The surface covered by this binder is a helical face of a DUF4296 domain-containing protein from unclassified Fulvivirgaceae, where aliphatic and aromatic side chains lie among lysines and glutamates. The binder, an 83-residue miniprotein, meets it with two helices and the loop between them. All structures and binding effects described here come from computation, and none has been measured.

Target sequence: MNKKIILFAGIILFSCIKKETREKPPWLLERDQMIGFLIDLHLAEAKLVKLGIKKDSTEKLFKAMEQRLFDKHEISDSIYFKSYNYYLEDIKEMKEIYVAVVDSLNVREQLLKQSKTKK

Starting binder sequence: SKVVEAVDEFREESLEVLGEIAEEEDEEDDEEIIIEMAIIVLAGKVMLFDVFEEGDEDIDEDEVEKIIPKLIERIAEKLKELN

The two are predicted to dock like this:
């Protein structure tokens, strides 16, 4: 049986929604753009590590990789970092972006495994 | 800034662990392993964000220093399950 308790909890939550996170700067990357870039970034980092090029100039190599991804996604490094920091100001939102990245990669892995077992 | 520093430190530590394990793996399924390695690092970052979300960014540096090694340990355990 429904109670009025749920309505009271909802009202209390509205009182806490004084957060003004609705105004987005015009330069801000969309969440989908962030997700797509982060997918590629983490895959590229893992590939670099898998190749065993570590040890010496890992930082330089990662920066070169980042630049290639900025070019691929047609975004500037300054806009990416500004957008990254913007989303980090709300940890819950940044976490949601990262969860979406994980979910996307899980799906890709599943599809990869299915294509191999069809043989 | 503290969140950024923690994420950067975690990234560096996790890449070192990944590098050690990747040197031991010489399998033909590079794409699947690369995806799994990326997922493990990303999951660790999500866990780190959970910590900061619960602490409402009031977590001091000493607590972060204790949390990162635990996350790295979980990464190492999950990477052993890749085989």
């Amino acid at each position: 049986m429904n109670k009025k308790i749920i309505l009271f909890a909802g009202i209390i939550l509205f009182s806490c929604i004084k957060k003004e996170t609705r105004e987005k700067p015009p330069w801000l990357l969309e969440r989908d753009q962030m997700i797509g870039f982060l997918i590629d970034l983490h895959l590229a980092e893992a590939k670099l590590v898998k190749l065993g090029i570590k040890k010496d100039s890992t930082e330089k190599l990662f920066k070169a990789m980042e630049q290639r991804l900025f070019d691929k996604h047609e975004i500037s490094d300054s806009i990416y970092f500004k957008s990254y920091n913007y989303y980090l100001e709300d940890i819950k939102e940044m976490k949601e972006i990262y969860v979406a990245v994980v979910d996307s990669l899980n799906v890709r892995e599943q599809l990869l495994k299915q294509s191999k077992t069809k043989k | 800034s503290k969140v950024v520093e923690a994420v950067d430190e975690f990234r560096e530590e996790s890449l070192e662990v990944l590098g050690e394990i990747a040197e031991e793996e010489d399998e033909e399924d590079d794409e699947e392993i690369i995806i799994e390695m990326a997922i493990i690092v990303l999951a660790g970052k999500v866990m780190l964000f959970d910590v900061f979300e619960e602490g409402d960014e009031d977590i001091d540096e000493d607590e972060v220093e204790k949390i990162i090694p635990k996350l790295i340990e979980r990464i190492a355990e999950k990477l052993k399950e890749l085989n």

Each mutant is built on and compared with the current lead, the best design so far, which is initially the starting sequence. Substitutions are always in the binder.

R11Y+A22K alters the first helix, where binder Arg11 forms a salt bridge with target Glu45 and binder Ala22 rests against target Val49 and Lys50. The pair is predicted to compromise affinity. Tyr11 still contacts Glu45 and hydrogen-bonds to it, but offers no opposite charge, while Lys22 sits near the like-charged Lys50 and no longer touches Val49. Either change could account for the loss.

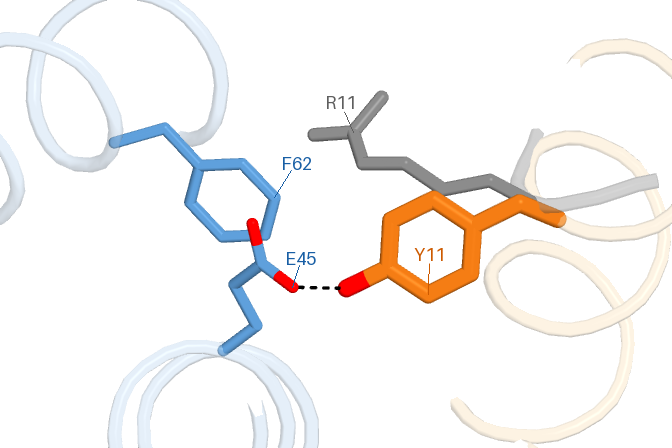
R11Y is shown with the old side chain in gray, the new one in orange, and target Glu45 and Phe62 in blue. Each close-up shows one of several predicted models, with close polar atoms joined by dashes; the description keeps to bonds found in a majority of the models.

M37I replaces a second-helix methionine that lies against target Val49. The computed result is a probable impairment. Ile37 keeps that contact and adds target Ala46, so lost packing does not explain it; a stiff, β-branched side chain may fit here less comfortably than flexible methionine.

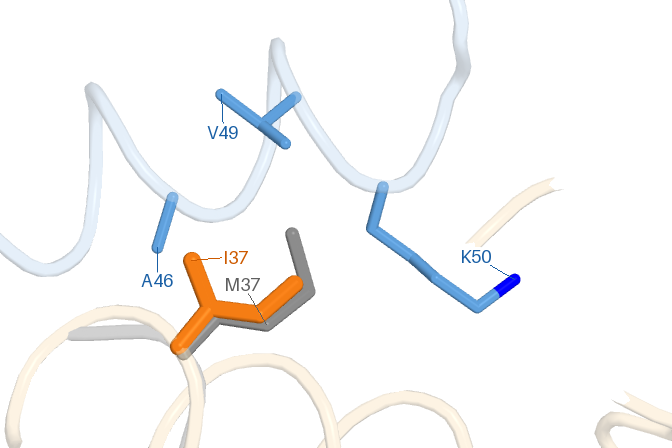
M37I is shown beside target Ala46, Val49 and Lys50.

V7K+R11Y changes binder Val7, which only grazes target Tyr84, together with the arginine paired with target Glu45. Its predicted effect is to reduce binding. Lys7 now leans on Tyr84, and Tyr11 again trades the salt bridge for a hydrogen bond. The shared tyrosine is a plausible cause of both setbacks, although it is not tested alone.

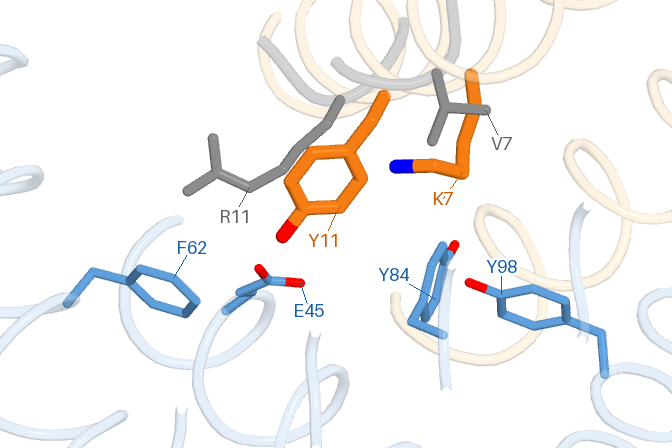
V7K+R11Y appears with target Glu45, Phe62, Tyr84 and Tyr98.

In E16M+L42P, binder Glu16 has no lasting contact with the target, whereas binder Leu42 nestles against target His42, Tyr98 and Val101. With both substitutions in place, the binder is predicted to fall far below the current lead, and no reliable bound arrangement emerges. Proline is the likelier cause, since it lacks the backbone amide hydrogen needed within a helix, but the two effects are not separated.

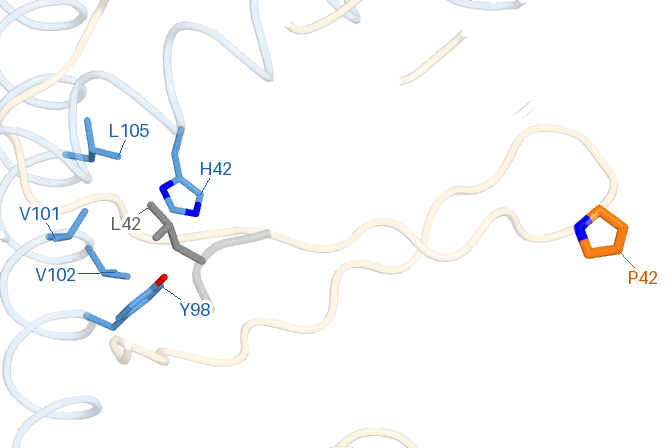
L42P is laid onto the earlier design's pose, near target His42, Tyr98, Val101, Val102 and Leu105.

E36V+F49D replaces binder Glu36, which lies against the like-charged target Glu109, and binder Phe49, which covers target Leu88, Ile91, Met94, Lys95 and Tyr98. In the model, this combination seems to hurt binding severely. The mutant cannot be placed on the target with confidence, so its contacts are unknown. Putting a carboxylate on a largely nonpolar patch is probably costly, though Val36 may contribute.

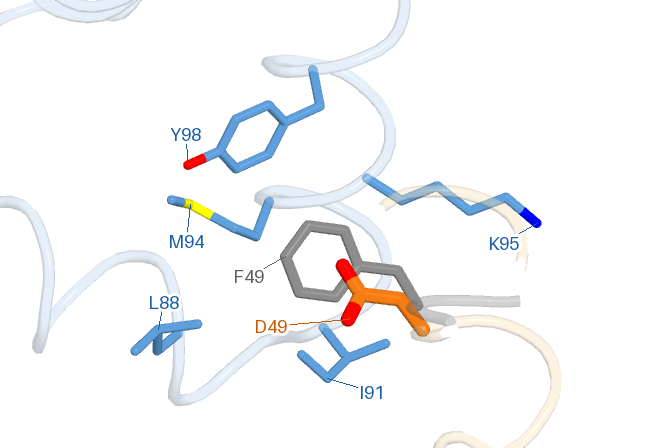
F49D is shown with target Leu88, Ile91, Met94, Lys95 and Tyr98.

E23D+E32H involves binder Glu23, which has no consistent target partner, and binder Glu32, which touches target Lys113, pairs with Lys116 and lies near Glu109. The substitutions are expected to leave affinity about the same. Asp23 remains uninvolved, and His32 only brushes this end of the target. Losing an attraction and a repulsion together may balance out.

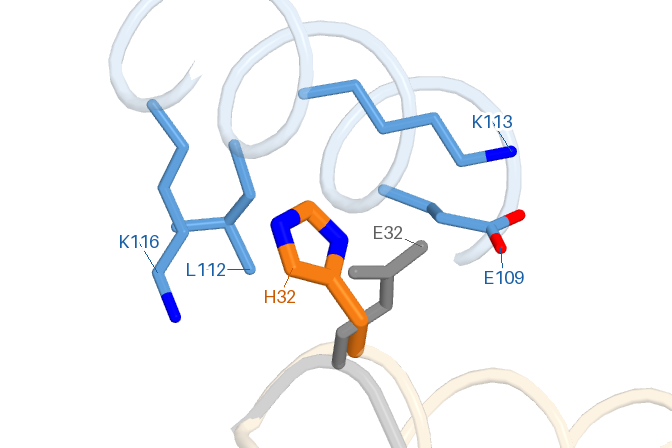
E32H appears beside target Glu109, Leu112, Lys113 and Lys116.

E31W puts tryptophan at the start of the second helix, where binder Glu31 contacts target Leu112. The prediction is a probable weakening of binding. Trp31 lies against target Lys47 instead, which suggests that the bulky ring does not fit the original site and gains too little at the new one.

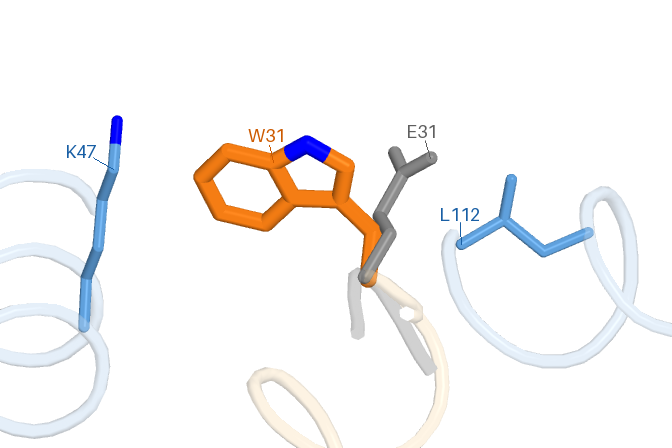
E31W is shown with target Lys47 and Leu112.

V4K changes binder Val4, a first-helix residue in glancing contact with target Asn85 and Leu88. What it does, in the model, is boost binding, and this mutant becomes the current lead. Lys4 packs against Leu88, probably because its long hydrocarbon stem reaches farther than valine while its charge can stay in water. Elsewhere, target Lys50 gains a salt bridge with binder Glu25 and a contact with binder Met37, which may also help.

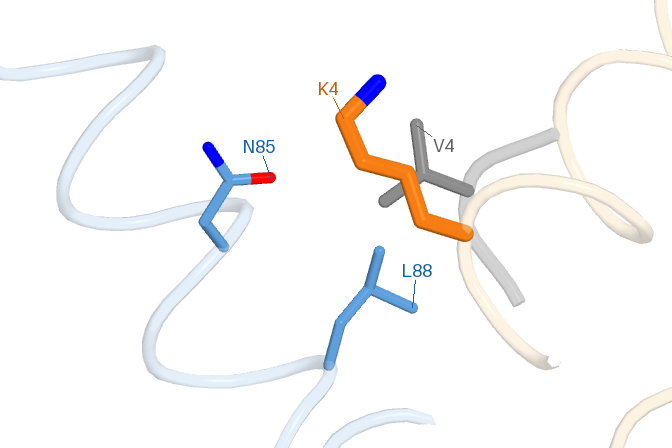
V4K appears next to target Asn85 and Leu88.

R11L, made with Lys4 retained, exchanges the arginine that pairs with target Glu45 for leucine. The resulting binder is predicted to underperform the current lead by a wide margin. Leu11 scarcely reaches Glu45, and distant contacts rearrange: binder Leu18 leaves target Val49, for example, while binder Asp29 and Asp30 gain salt bridges. In this background, the arginine may help hold the first helix in position.

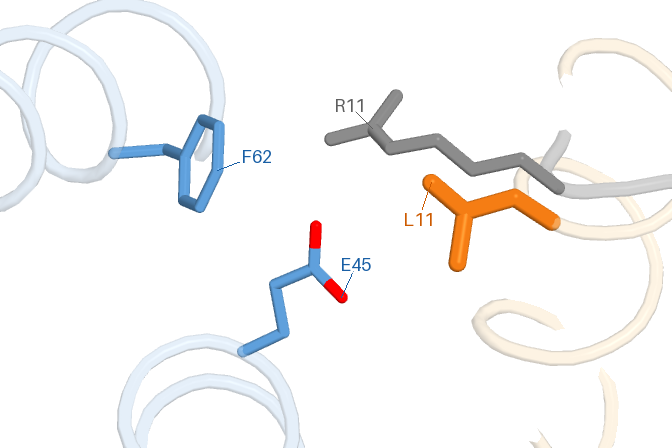
R11L is shown with target Glu45 and Phe62.

I35V shortens binder Ile35, which sits among target Leu43, Leu105, Arg108 and Glu109. This seems not to matter for computed binding, and the lead is unchanged. Val35 keeps the same neighbours, so the extra carbon of isoleucine appears dispensable.

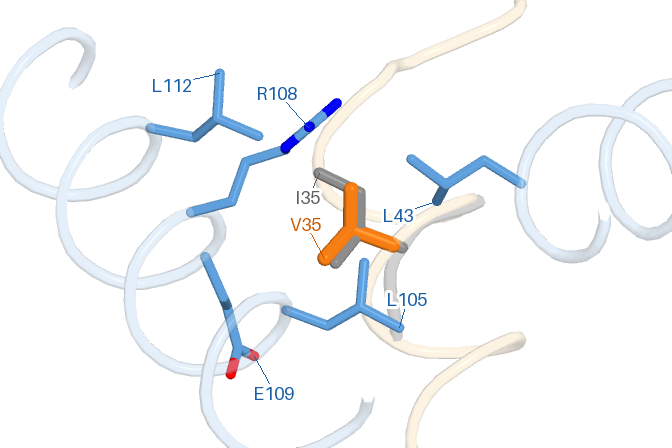
I35V appears among target Leu43, Leu105, Arg108, Glu109 and Leu112.

V46F enlarges binder Val46, which fits against target Lys95, Tyr98 and Val99. The substitution is predicted to compromise affinity severely. Phe46 retains Lys95 and Val99 but loses Tyr98, and contacts shift along both binder helices. The ring is probably too large for a closely fitted site and displaces the surrounding interface.

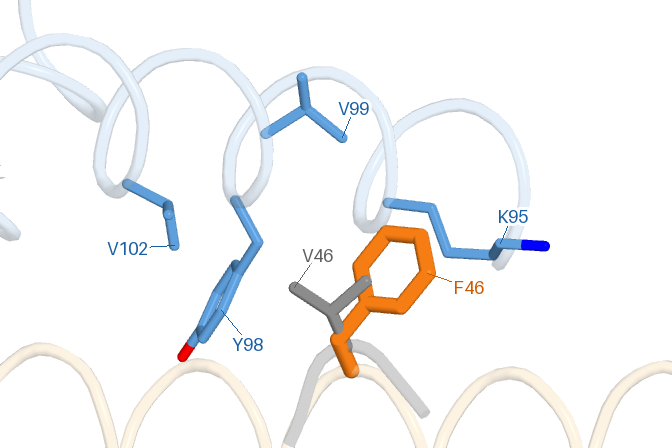
V46F is shown against target Lys95, Tyr98, Val99 and Val102.

E27I+K45L replaces two charged binder residues: Glu27 in the loop, which skims target Lys50, and Lys45 in the second helix, which lies on target Tyr98. The computed verdict is a probable improvement, and both substitutions join V4K in the current lead. Ile27 packs against Lys50 and makes a backbone hydrogen bond to it; that lysine also gains contact with binder Ile34 while losing its salt bridge to binder Glu25. Leu45 keeps the Tyr98 contact without bringing a charge to the interface. Better nonpolar packing at either site could explain the gain, so neither substitution can be credited alone.

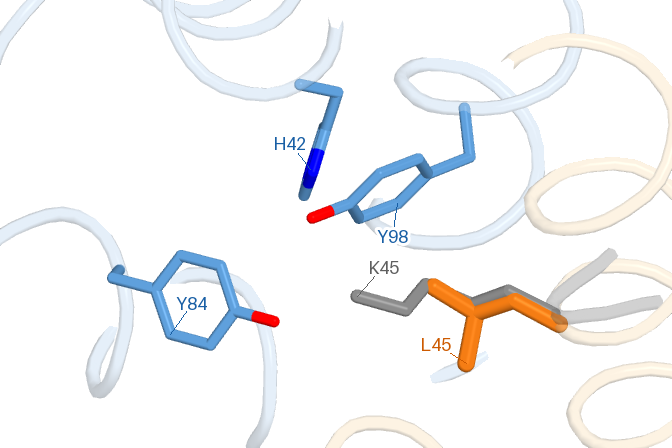
K45L appears with target His42, Tyr84 and Tyr98.

F49L removes the aromatic ring of binder Phe49, which spans target Leu88, Ile91, Met94, Lys95 and Tyr98. Its modelled effect is to leave binding much as it was, and the lead keeps phenylalanine. Leu49 holds Ile91, Met94 and Lys95, while binder Val7 and Arg11 pick up contacts with target Tyr84. A smaller hydrophobic residue apparently suffices, perhaps helped by those adjustments.

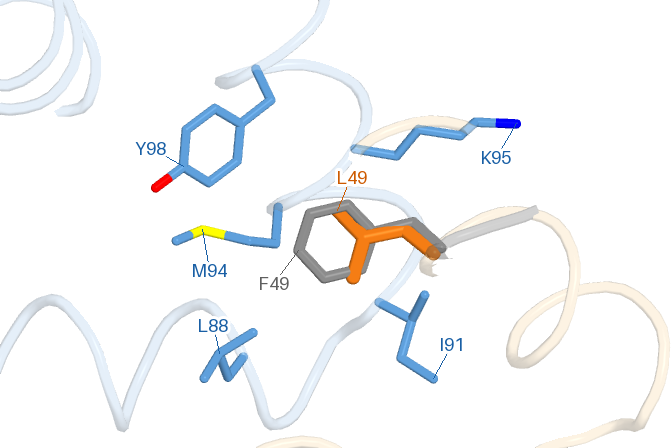
F49L is shown among target Leu88, Ile91, Met94, Lys95 and Tyr98.

E36K reverses the charge of binder Glu36, which abuts target Glu109. With it in place, the binder roughly matches the current lead in predicted binding, and the change is not kept. Lys36 forms a salt bridge with Glu109 but also approaches target Lys113, so one repulsion may simply replace another.

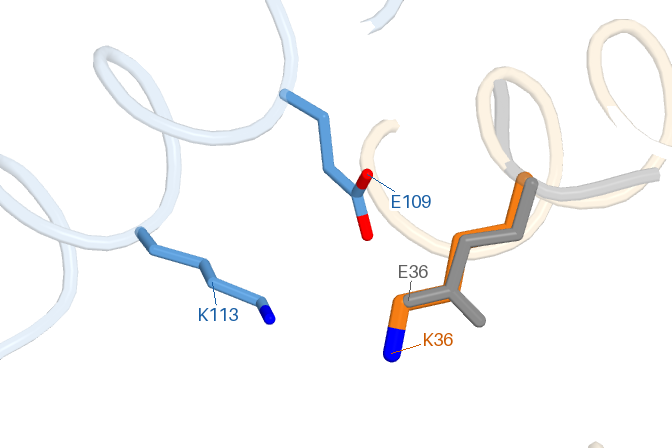
E36K appears with target Glu109 and Lys113.

E12D+L42F shortens binder Glu12, now paired with target Lys55, and enlarges binder Leu42, now against target His42 and Tyr98. The combination seems to hurt predicted binding greatly. Asp12 loses the salt bridge, while Phe42 keeps its neighbours and adds target Leu38, Val101, Val102 and Leu105. Binder Leu18 also leaves target Val49. More contact need not mean a better fit: the ring may wedge the helices apart, the lost charge pair may matter, or both.

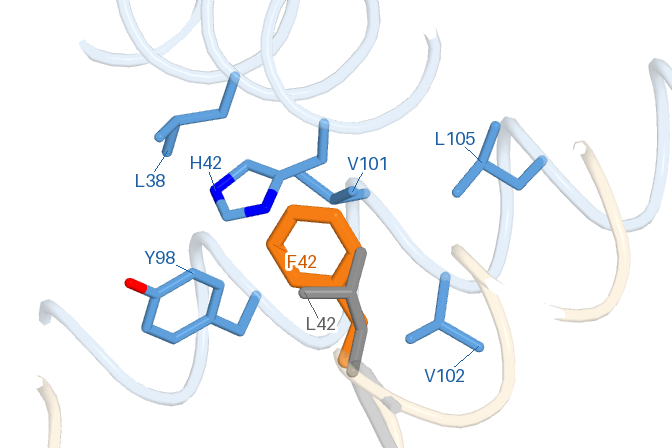
L42F is shown with target Leu38, His42, Tyr98, Val101, Val102 and Leu105.

R11L+E36K replaces both the arginine paired with target Glu45 and the glutamate beside target Glu109. Together they are predicted to spare affinity, and the lead stays as it is. Leu11 now settles against target His42, binder Leu18 gains target Lys50, and Lys36 again pairs with Glu109 near target Lys113. The contrast with R11L alone is striking, given that E36K by itself changes little. The lead has since acquired Ile27 and Leu45, which may make the arginine less necessary, although compensation by Lys36 cannot be excluded.

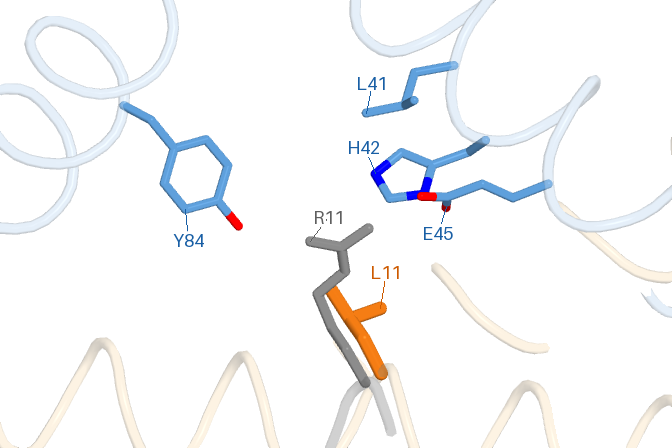
R11L appears near target Leu41, His42, Glu45 and Tyr84.

A43T modifies binder Ala43, which is only marginally in contact with target Val102. The prediction is a probable wash, and alanine is retained. Thr43 is just as loosely engaged, suggesting room for a slightly larger residue but nothing for it to gain.

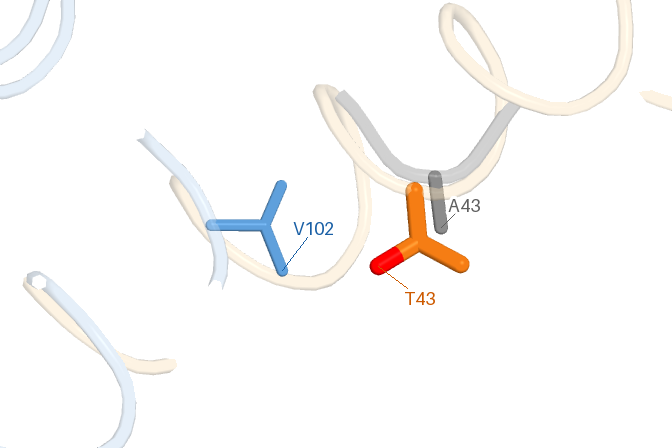
A43T is shown beside target Val102.

D29H changes binder Asp29, a loop residue in faint contact with target Lys50. Its computed effect is to reduce binding. His29 is similarly peripheral, and binder Leu15 loses contact with target Glu45. The local contacts offer no clear explanation, though aspartate may support the loop's shape or attract nearby target lysines.

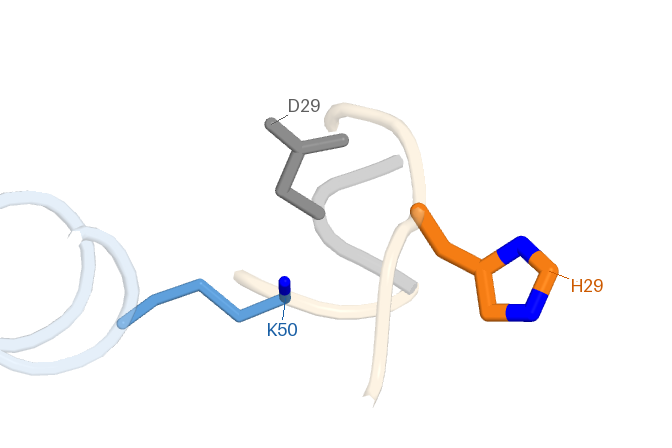
D29H appears near target Lys50.

The best design overall is V4K+E27I+K45L, which has a confidently modelled interface and is predicted to bind far better than the starting design.

Final binder sequence: SKVKEAVDEFREESLEVLGEIAEEEDIEDDEEIIIEMAIIVLAGLVMLFDVFEEGDEDIDEDEVEKIIPKLIERIAEKLKELN

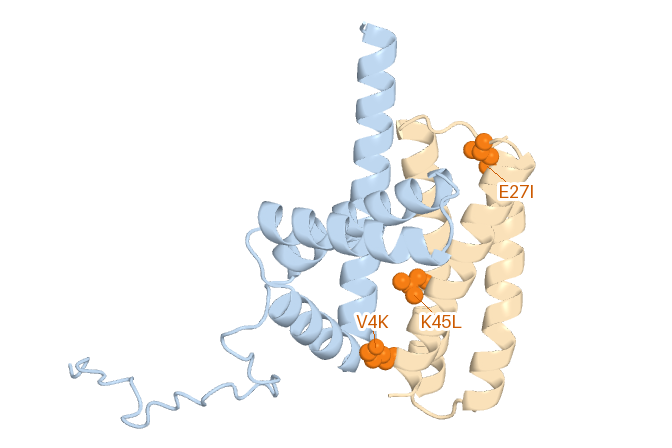
The whole final complex is shown with the target in pale blue, the binder in pale orange, and the side chains of V4K+E27I+K45L as orange spheres.

The predictions favor a binder whose second helix stays unbroken and lays nonpolar side chains of fitting size around target Tyr98. Binder Leu42, Leu45, Val46 and Phe49 form this core. Position 46 prefers valine to an aromatic ring, position 49 accepts phenylalanine or leucine, and farther along, position 35 accepts isoleucine or valine. Toward the edges, the favored design has lysine at binder position 4 against target Leu88 and isoleucine at position 27 against target Lys50, the latter tested only together with Leu45. Arginine at binder position 11, facing target Glu45, is the safest choice, although leucine is tolerated in one combination. Altering charge at binder positions 32 and 36 appears to offer little.

The predictions disfavor phenylalanine at binder position 46, tryptophan at 31, isoleucine at 37 and histidine at 29. They also argue against proline or phenylalanine at 42, aspartate at 49 or 12, tyrosine at 11 and lysine at 22, with the caution that each of these is seen only alongside another substitution.